The surface this binder covers on Aspergillus profilin, the target here, is a greasy strip of strand and loop residues with a good many acidic side chains around it. The binder is a nanobody, and its three CDR loops make the contacts. Nothing below was measured: both the structures and the effects are computed, each effect coming from comparing a structure prediction model's interface scores for two designs. Numbering simply runs along each chain as shown.

Target, Aspergillus profilin: MNANGAVDHLVTQGFTRAAVYSVTAADFAAQGGDWQAGPSDIRLLIDGFSDPDNVVDRDFTINGSQYTLEVRDETLLYCPSDADTILFAHKNGESIVLGEFIVGALSLKEAELNIKEVAYVMATKRP

Starting nanobody: QVQLVESGGGLVQAGGSLRLSCGASGTDIIVIKMGWYRQASGKQRELVASITLSGRTRYADSVKGRFTISRDNAKNTVYLQMNSLKPEDTAVYYCKALILQDDWLNIYWGQGTQVTVSS

Here is the predicted structure of the unmutated complex.
């Protein structure tokens, strides 16, 4: 499963929008559902995995909504917005998989399982 | 059954202070985010202040420096300390909470409490 396949799968599973970013790249993304995010906002989110204490007090904007960082574990970030949306971000090696859903569209367990599953399948992909 | 109970509204003169509280109750709940919204007569409901489980706060520009939001996680209660009140702060204040129960997130609103600031 490539990055475009991962995004398409997440959208079919109930995420409103999804994207895949490289940990090191500013301009590379697979995206679905009219994803919009600036490079500085993505860098802030990436930094939240390795250095959450320096990031937790900062706002970032994804898809027109302001999010706050809530660290759930070292590979999964959970970010509520003021617009009744939830952003999940999962880091798997050199890739970060992002999914946004409306409160009530998915349970936390469903969202976590889906995002981790596509990240795992992507990481095991061979040329 | 999740319930939000607001208290602390009332009538106060300009320059005065009020403290609102909102308690969330329910079986095995985690309150992820709580906040206060207000609706003045003839206007849309607007965010006043919010606070997350980790303590991250946000304020509307019109209340920065005058209002302080805080929470007591052991009581699932959020407080809004409103200082230097102005007539334009007159509104119905609503508590809103994002609450996790049984792996589901749901949004709950309080009934509202009137705040009236006389000049």
């Amino acid at each position: 499963m490539n990055a475009n396949g991962a995004v398409d799968h997440l959208v079919t599973q109930g995420f409103t929008r999804a994207a895949v970013y490289s940990v090191t790249a500013a301009d590379f993304a697979a995206q679905g559902g009219d994803w919009q995010a600036g490079p500085s906002d993505i860098r802030l989110l990436i930094d939240g995995f390795s250095d959450p204490d320096n990031v937790v007090d900062r706002d970032f904007t994804i898809n027109g909504s302001q999010y706050t960082l809530e660290v759930r574990d070292e590979t999964l970030l959970y970010c509520p917005s003021d617009a009744d949306t939830i952003l999940f971000a999962h880091k798997n090696g050199e890739s970060i998989v992002l999914g946004e859903f409306i409160v009530g569209a998915l349970s936390l367990k469903e969202a976590e399982l889906n995002i981790k599953e596509v990240a795992y399948v992507m990481a095991t992909k061979r040329p | 059954q999740v319930q939000l109970v607001e208290s602390g509204g009332g009538l106060v003169q300009a320059g005065g202070s009020l403290r609102l509280s909102c308690g969330a109750s329910g079986t095995d709940i985690i309150v992820i985010k709580m906040g206060w919204y207000r609706q003045a007569s003839g206007k849309q409901r607007e965010l006043v202040a919010s606070i997350t489980l980790s303590g991250r706060t946000r304020y509307a520009d019109s209340v920065k420096g005058r209002f302080t939001i805080s929470r007591d996680n052991a009581k699932n209660t959020v407080y809004l300390q409103m200082n230097s009140l102005k007539p334009e702060d007159t509104a119905v204040y609503y508590c809103k909470a994002l609450i996790l129960q049984d792996d589901w997130l749901n949004i709950y609103w309080g009934q509202g409490t009137q705040v009236t600031v006389s000049s």

In the starting model, the binder's L98, L100, L105 and I107 (CDR3) covered the greasy strip, touching V103, L108, I86 and D84 on the target. K33, R56, R58 and K96 paired with target acids, T52 and S54 hydrogen-bonded to the target's E70, and I32 sat on its Y78. That design was the first baseline.

Round 1 combined two substitutions, T to I at position 52 (CDR2) and L to Y at position 98 (CDR3). T52 had hydrogen-bonded to the target's E70, and L98 had rested against its V103. For this double variant, we'd expect binding to be far weaker than the baseline's, so the baseline stayed put. The model couldn't place either new side chain reliably, so the contacts don't explain the drop or say which change mattered more.

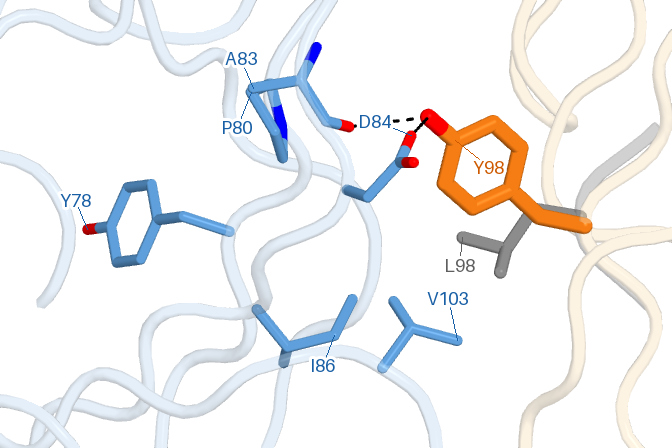
Close-up of L to Y at position 98, old side chain in gray and new one in orange, with target residues including Y78, I86 and V103 in blue. Only one of the repeated predictions is pictured each time, with dashes for its possible hydrogen bonds; the text goes by what most predictions agree on, which may be fewer bonds.

Round 2 made two CDR3 substitutions, L to F at position 100 and I to W at position 107. L100 had packed against the target's L108, and I107 against its D84 and V103. With this pair, the binder was predicted to hold the target much less tightly, and the baseline didn't change. Again there was no trustworthy placement for either residue. Both newcomers are bulkier, so crowding is a possible reason, but only a guess.

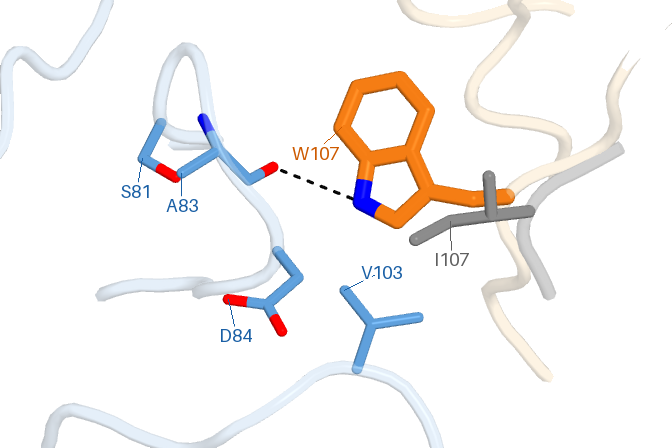
Close-up of I to W at position 107, with target residues S81, A83, D84 and V103.

Round 3 was a single substitution, L to F at position 105 in CDR3. L105 had touched the target's I86 and L108. Binder with F105: a much stronger predicted hit than the baseline, so it became the new baseline. F105 kept both of those contacts and added the target's F88 and F101. Nearby, D103 gained a hydrogen bond to the target's S107 and packing on its L108, and T52 now touched its T68. The likely reason is that a larger, aromatic side chain fills more of this greasy pocket.

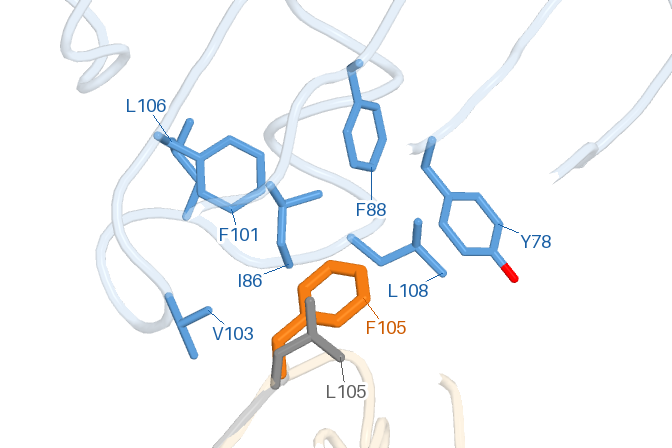
Close-up of L to F at position 105, with target residues including I86, F88, F101 and L108.

Round 4 tried S to R at position 54 in CDR2. S54 had hydrogen-bonded to the target's E70, partly through its own backbone. Status of this variant: predicted affinity about level with the baseline, so it wasn't carried forward. R54 gave up those hydrogen bonds, paired with the target's D53 and packed on E70, while the binder's R56 picked up a salt bridge to the target's D59 and a hydrogen bond to the backbone of its D57. My reading is that the new charge pairing roughly paid for the lost hydrogen bonds.

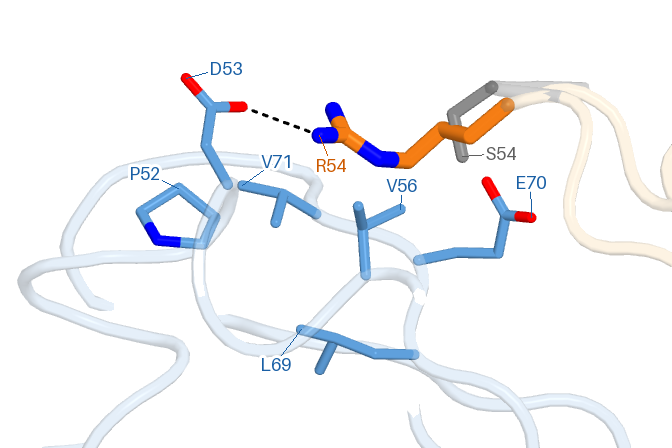
Close-up of S to R at position 54, with target residues including D53, V56 and E70.

Round 5 put a charge into CDR3: I to D at position 107. I107 had been packed against the target's D84 and V103. Predicted effect on the binder's hold on the target: much looser, and the baseline stayed. D107 made only marginal contact with those two residues, and two salt bridges vanished as well, K33 to the target's D82 and K96 to its D84. An acid facing D84 probably meets like charge, and it can't replace isoleucine's greasy contact with V103.

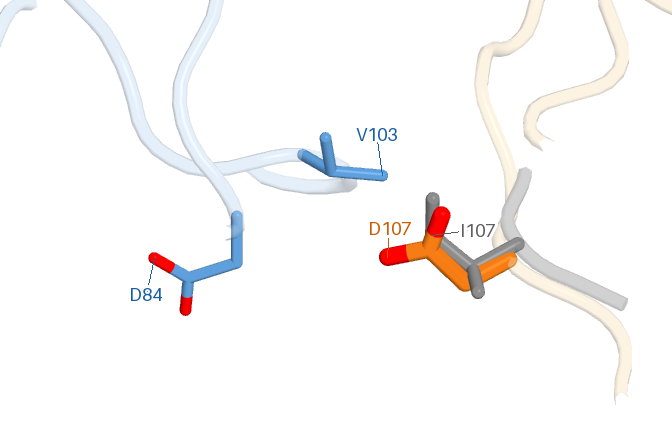
Close-up of I to D at position 107, with target residues D84 and V103.

Round 6 changed four residues together: K to I at position 33 (CDR1), plus T to A at position 52, S to R at position 54 and T to A at position 57 (all CDR2). K33 had packed on the target's P80, hydrogen-bonded to the backbone of its S81 and paired with its D82. T52 and S54 had both hydrogen-bonded to E70, and T57 had no steady contact. For this four-way variant, we'd expect binding to be stronger than the baseline's, and all four changes were carried forward. I33 lay on P80 and S81, A52 kept only its contact with T68, and R54 packed on V56 and E70 while pairing with E70. S50 and Y37 of the binder also gained hydrogen bonds to the target's D82, in Y37's case to the backbone. The set doesn't show which change helped. S to R at 54 had looked neutral alone, so it probably wasn't the whole story.

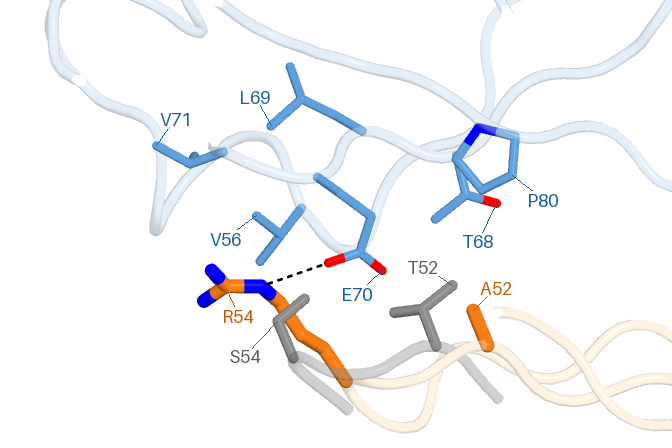
Close-up of S to R at position 54 and T to A at position 52, with target residues including V56, T68 and E70.

Round 7 was a subtle one, I to L at position 32 in CDR1. In the current baseline, I32 packed on the target's P80. With L32, the binder was predicted to grip the target more tightly, making this the new baseline. L32 touched Y78 as well as P80, and the binder's L98 gained contact with I86, although R54 lost its salt bridge to E70. The two side chains are equally greasy and nearly the same size, so the difference is probably one of shape.

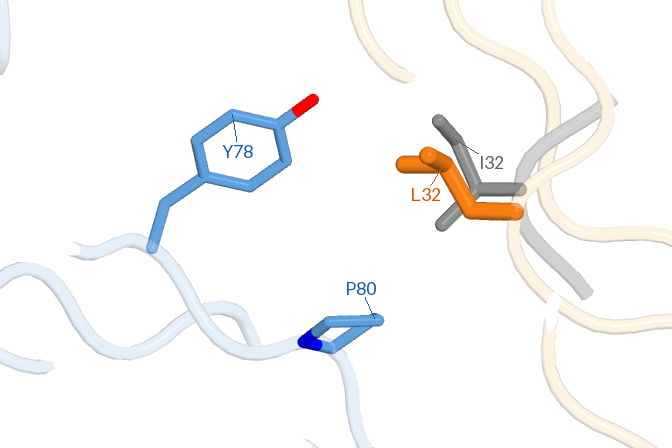
Close-up of I to L at position 32, with target residues Y78 and P80.

Round 8 paired L to R at position 53 (CDR2) with I to V at position 107 (CDR3). L53 had only grazed the target's E70, while I107 packed on D84 and V103. Binder with both changes: a stronger predicted hit than the baseline, so both were kept. R53 now packed on E70 and formed a salt bridge with it, and V107 held the same two contacts as isoleucine had. Opposite charges meeting at E70 are a plausible reason, but the two changes were never tested apart.

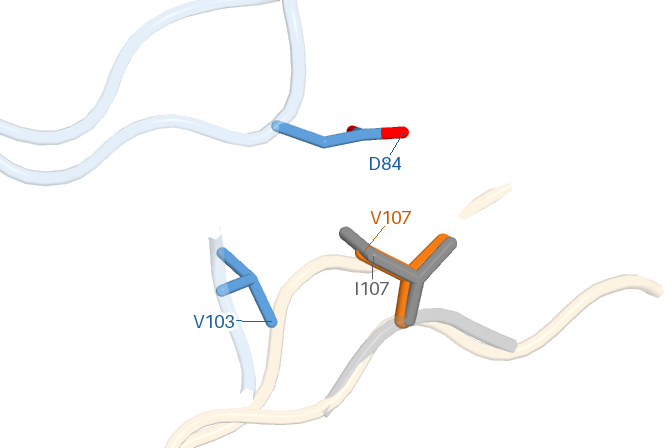
Close-up of I to V at position 107, with target residues D84 and V103.

Round 9 made four substitutions: I to Y at position 33, R to L at position 54, R to Y at position 58 and D to E at position 103. I33 had packed on the target's P80 and S81, R54 on its V56. R58 had paired with D59 and D82, and D103 had made hydrogen bonds and packing contacts around S107, L108 and K109. Status of this variant: predicted affinity far below the baseline's, so nothing was kept. Y33 actually gained contacts, including a hydrogen bond to T68, and L54 still touched V56. But Y58 only brushed D82, and E103 kept just its backbone pairing with L108. Losing the positive charge at 58 may have hurt, though four changes at once leave that unproven.

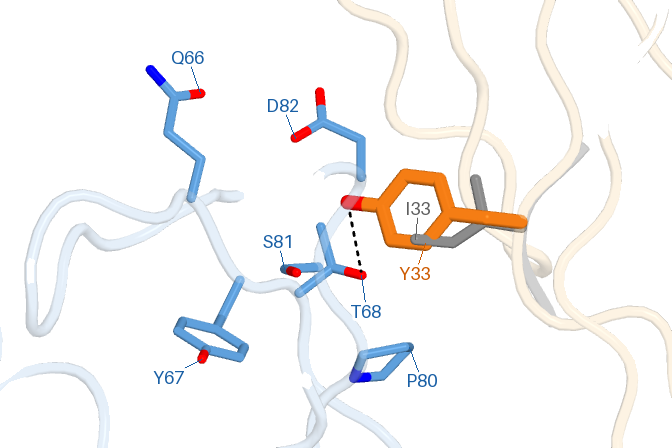
Close-up of I to Y at position 33, with target residues including T68, P80, S81 and D82.

Round 10 looked at position 58 alone, R to K. R58 had packed on the target's D59 and Q66 and paired with both D59 and D82. Predicted effect on the binder's hold on the target: neither tighter nor looser, to within a small margin, and the baseline stayed. K58 kept only the salt bridge to D82, and R56 lost its contact with T68. Keeping a positive charge near D82 may be what mattered most here.

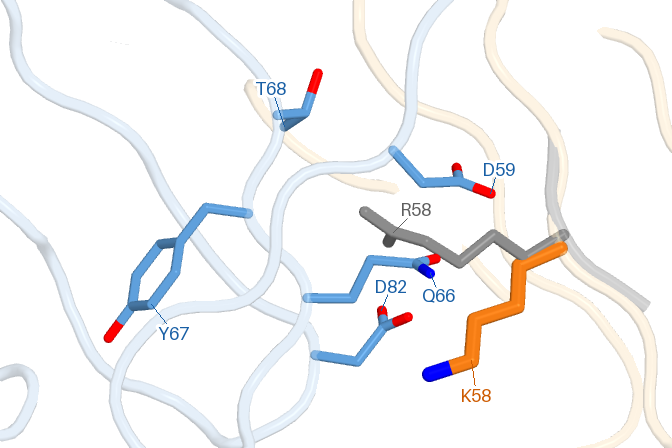
Close-up of R to K at position 58, with target residues including D59, Q66 and D82.

Round 11 combined L to I at position 32 with R to L at position 53. L32 had packed on the target's E70, Y78 and P80, and R53 had packed on and paired with E70. For this double variant, we'd expect binding to be weaker than the baseline's, and it was dropped. I32 no longer touched E70, L53 packed there without the salt bridge, and the binder's L98 lost I86. An uncharged leucine can't pair with E70, which probably contributed, but the shares can't be split.

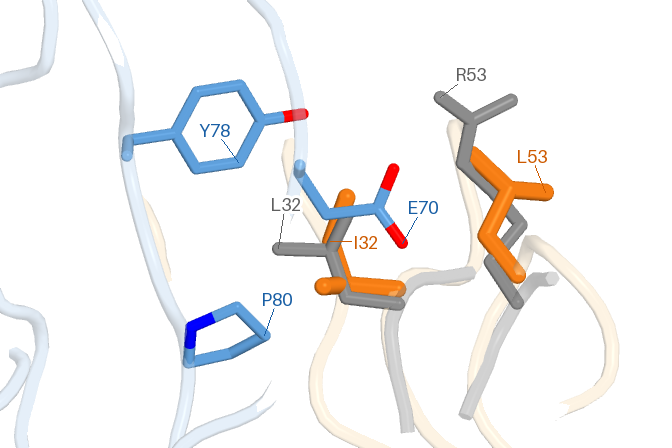
Close-up of L to I at position 32 and R to L at position 53, with target residues E70, Y78 and P80.

Round 12 paired I to V at position 33 with R to H at position 53. I33 had packed on the target's P80 and S81, and R53 had held E70 through packing and a salt bridge. With these two, the binder was predicted to hold on less tightly, so the baseline stood. V33 kept P80 but not S81, H53 replaced the salt bridge with a hydrogen bond, and L98 again lost I86, despite a new hydrogen bond from the binder's R58 to Q66. Valine's smaller side chain may account for the lost S81 contact.

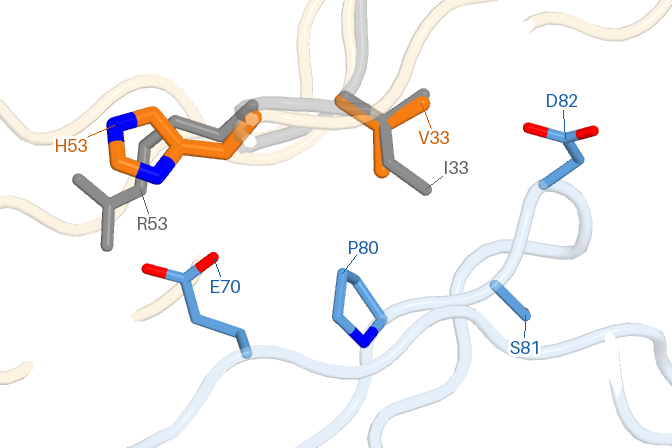
Close-up of I to V at position 33 and R to H at position 53, with target residues E70, P80, S81 and D82.

Round 13 stripped position 32 back, L to G. The leucine there had covered the target's E70, Y78 and P80. Binder with G32: a far weaker predicted hit than the baseline, and not kept. Glycine made no steady contact with the target, most likely because it has no side chain to cover that greasy spot.

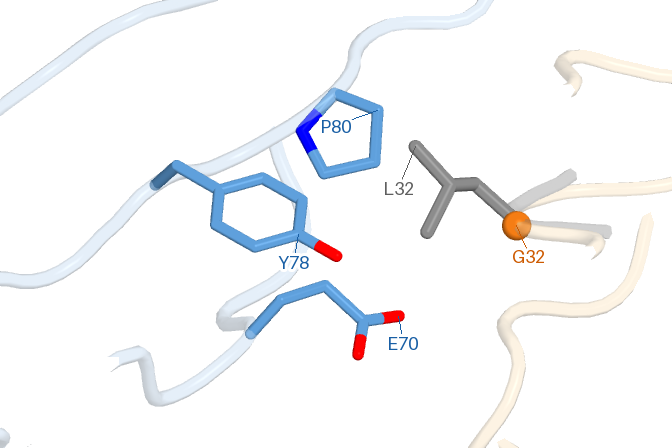
Close-up of L to G at position 32, with target residues E70, Y78 and P80.

Round 14 swapped charge for an aromatic, R to W at position 56 in CDR2. R56 had packed on the target's D57, D59 and T68 and paired with D59. Status of this variant: predicted affinity roughly retained from the baseline, which stayed in place. W56 packed on the target's D57, R58 and D59 and hydrogen-bonded to D59. The broad ring's contacts probably made up for the missing charge.

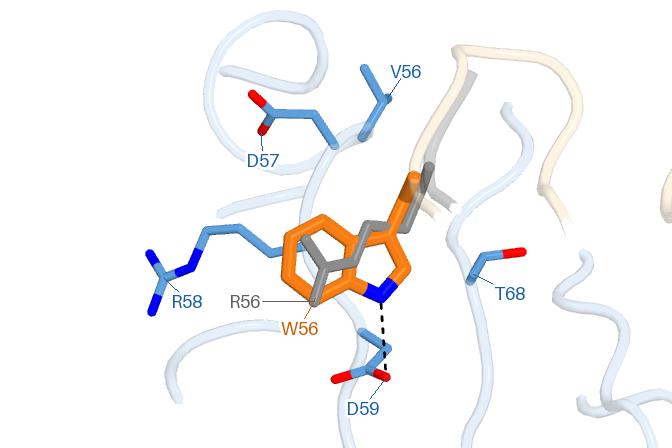
Close-up of R to W at position 56, with target residues including D57, R58 and D59.

Round 15 changed two CDR3 residues, L to S at position 100 and F to I at position 105. L100 had packed on the target's L108, and F105 had touched Y78, I86, F88, F101, V103 and L108. Predicted effect on the binder's hold on the target: looser, so the baseline survived. S100 hardly met L108, and I105 lost Y78, F88 and F101. D103 gained a salt bridge to the target's R72 but lost its hydrogen bond to S107. Less greasy surface in the pocket is the likely reason, with the two changes inseparable.

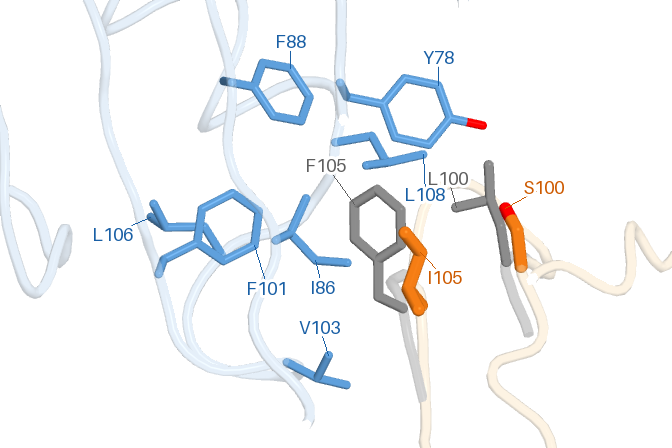
Close-up of F to I at position 105 and L to S at position 100, with target residues including I86, F88, F101 and L108.

The overall best was therefore the round 8 design, predicted to bind far more strongly than the starting nanobody.

Best design: QVQLVESGGGLVQAGGSLRLSCGASGTDIIVLIMGWYRQASGKQRELVASIARRGRARYADSVKGRFTISRDNAKNTVYLQMNSLKPEDTAVYYCKALILQDDWFNVYWGQGTQVTVSS

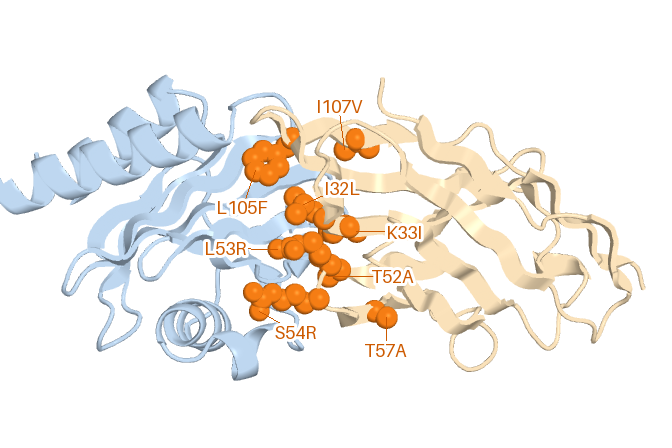
The whole complex, target in pale blue and binder in pale orange, with side chains that differ from the start shown as orange spheres.

So what does this target want from a binder, going by the predictions? First, a large aromatic at 105: F clearly beat L there, and I did worse as part of a pair. Next, a leucine at 32, where I was weaker and G far weaker. Position 107 favors a modest greasy residue, I or V; D was much worse, and W appeared only in a losing pair. Leucines at 98 and 100 look worth keeping, though their replacements were only tested alongside other changes.

Around that core, the predictions favor positive charge facing the acids. R53 suits E70, although its support comes entirely from combined changes. R or K works at 58, opposite D82, and K96 pairs with D84 but was never varied. Position 56 takes R or W, and 54 takes S or R about equally well. I33 and D103 are sensible to hold, with the same caution about combined changes. Above all, avoid putting an acid beside D84 or emptying the greasy contacts at 32 and 105.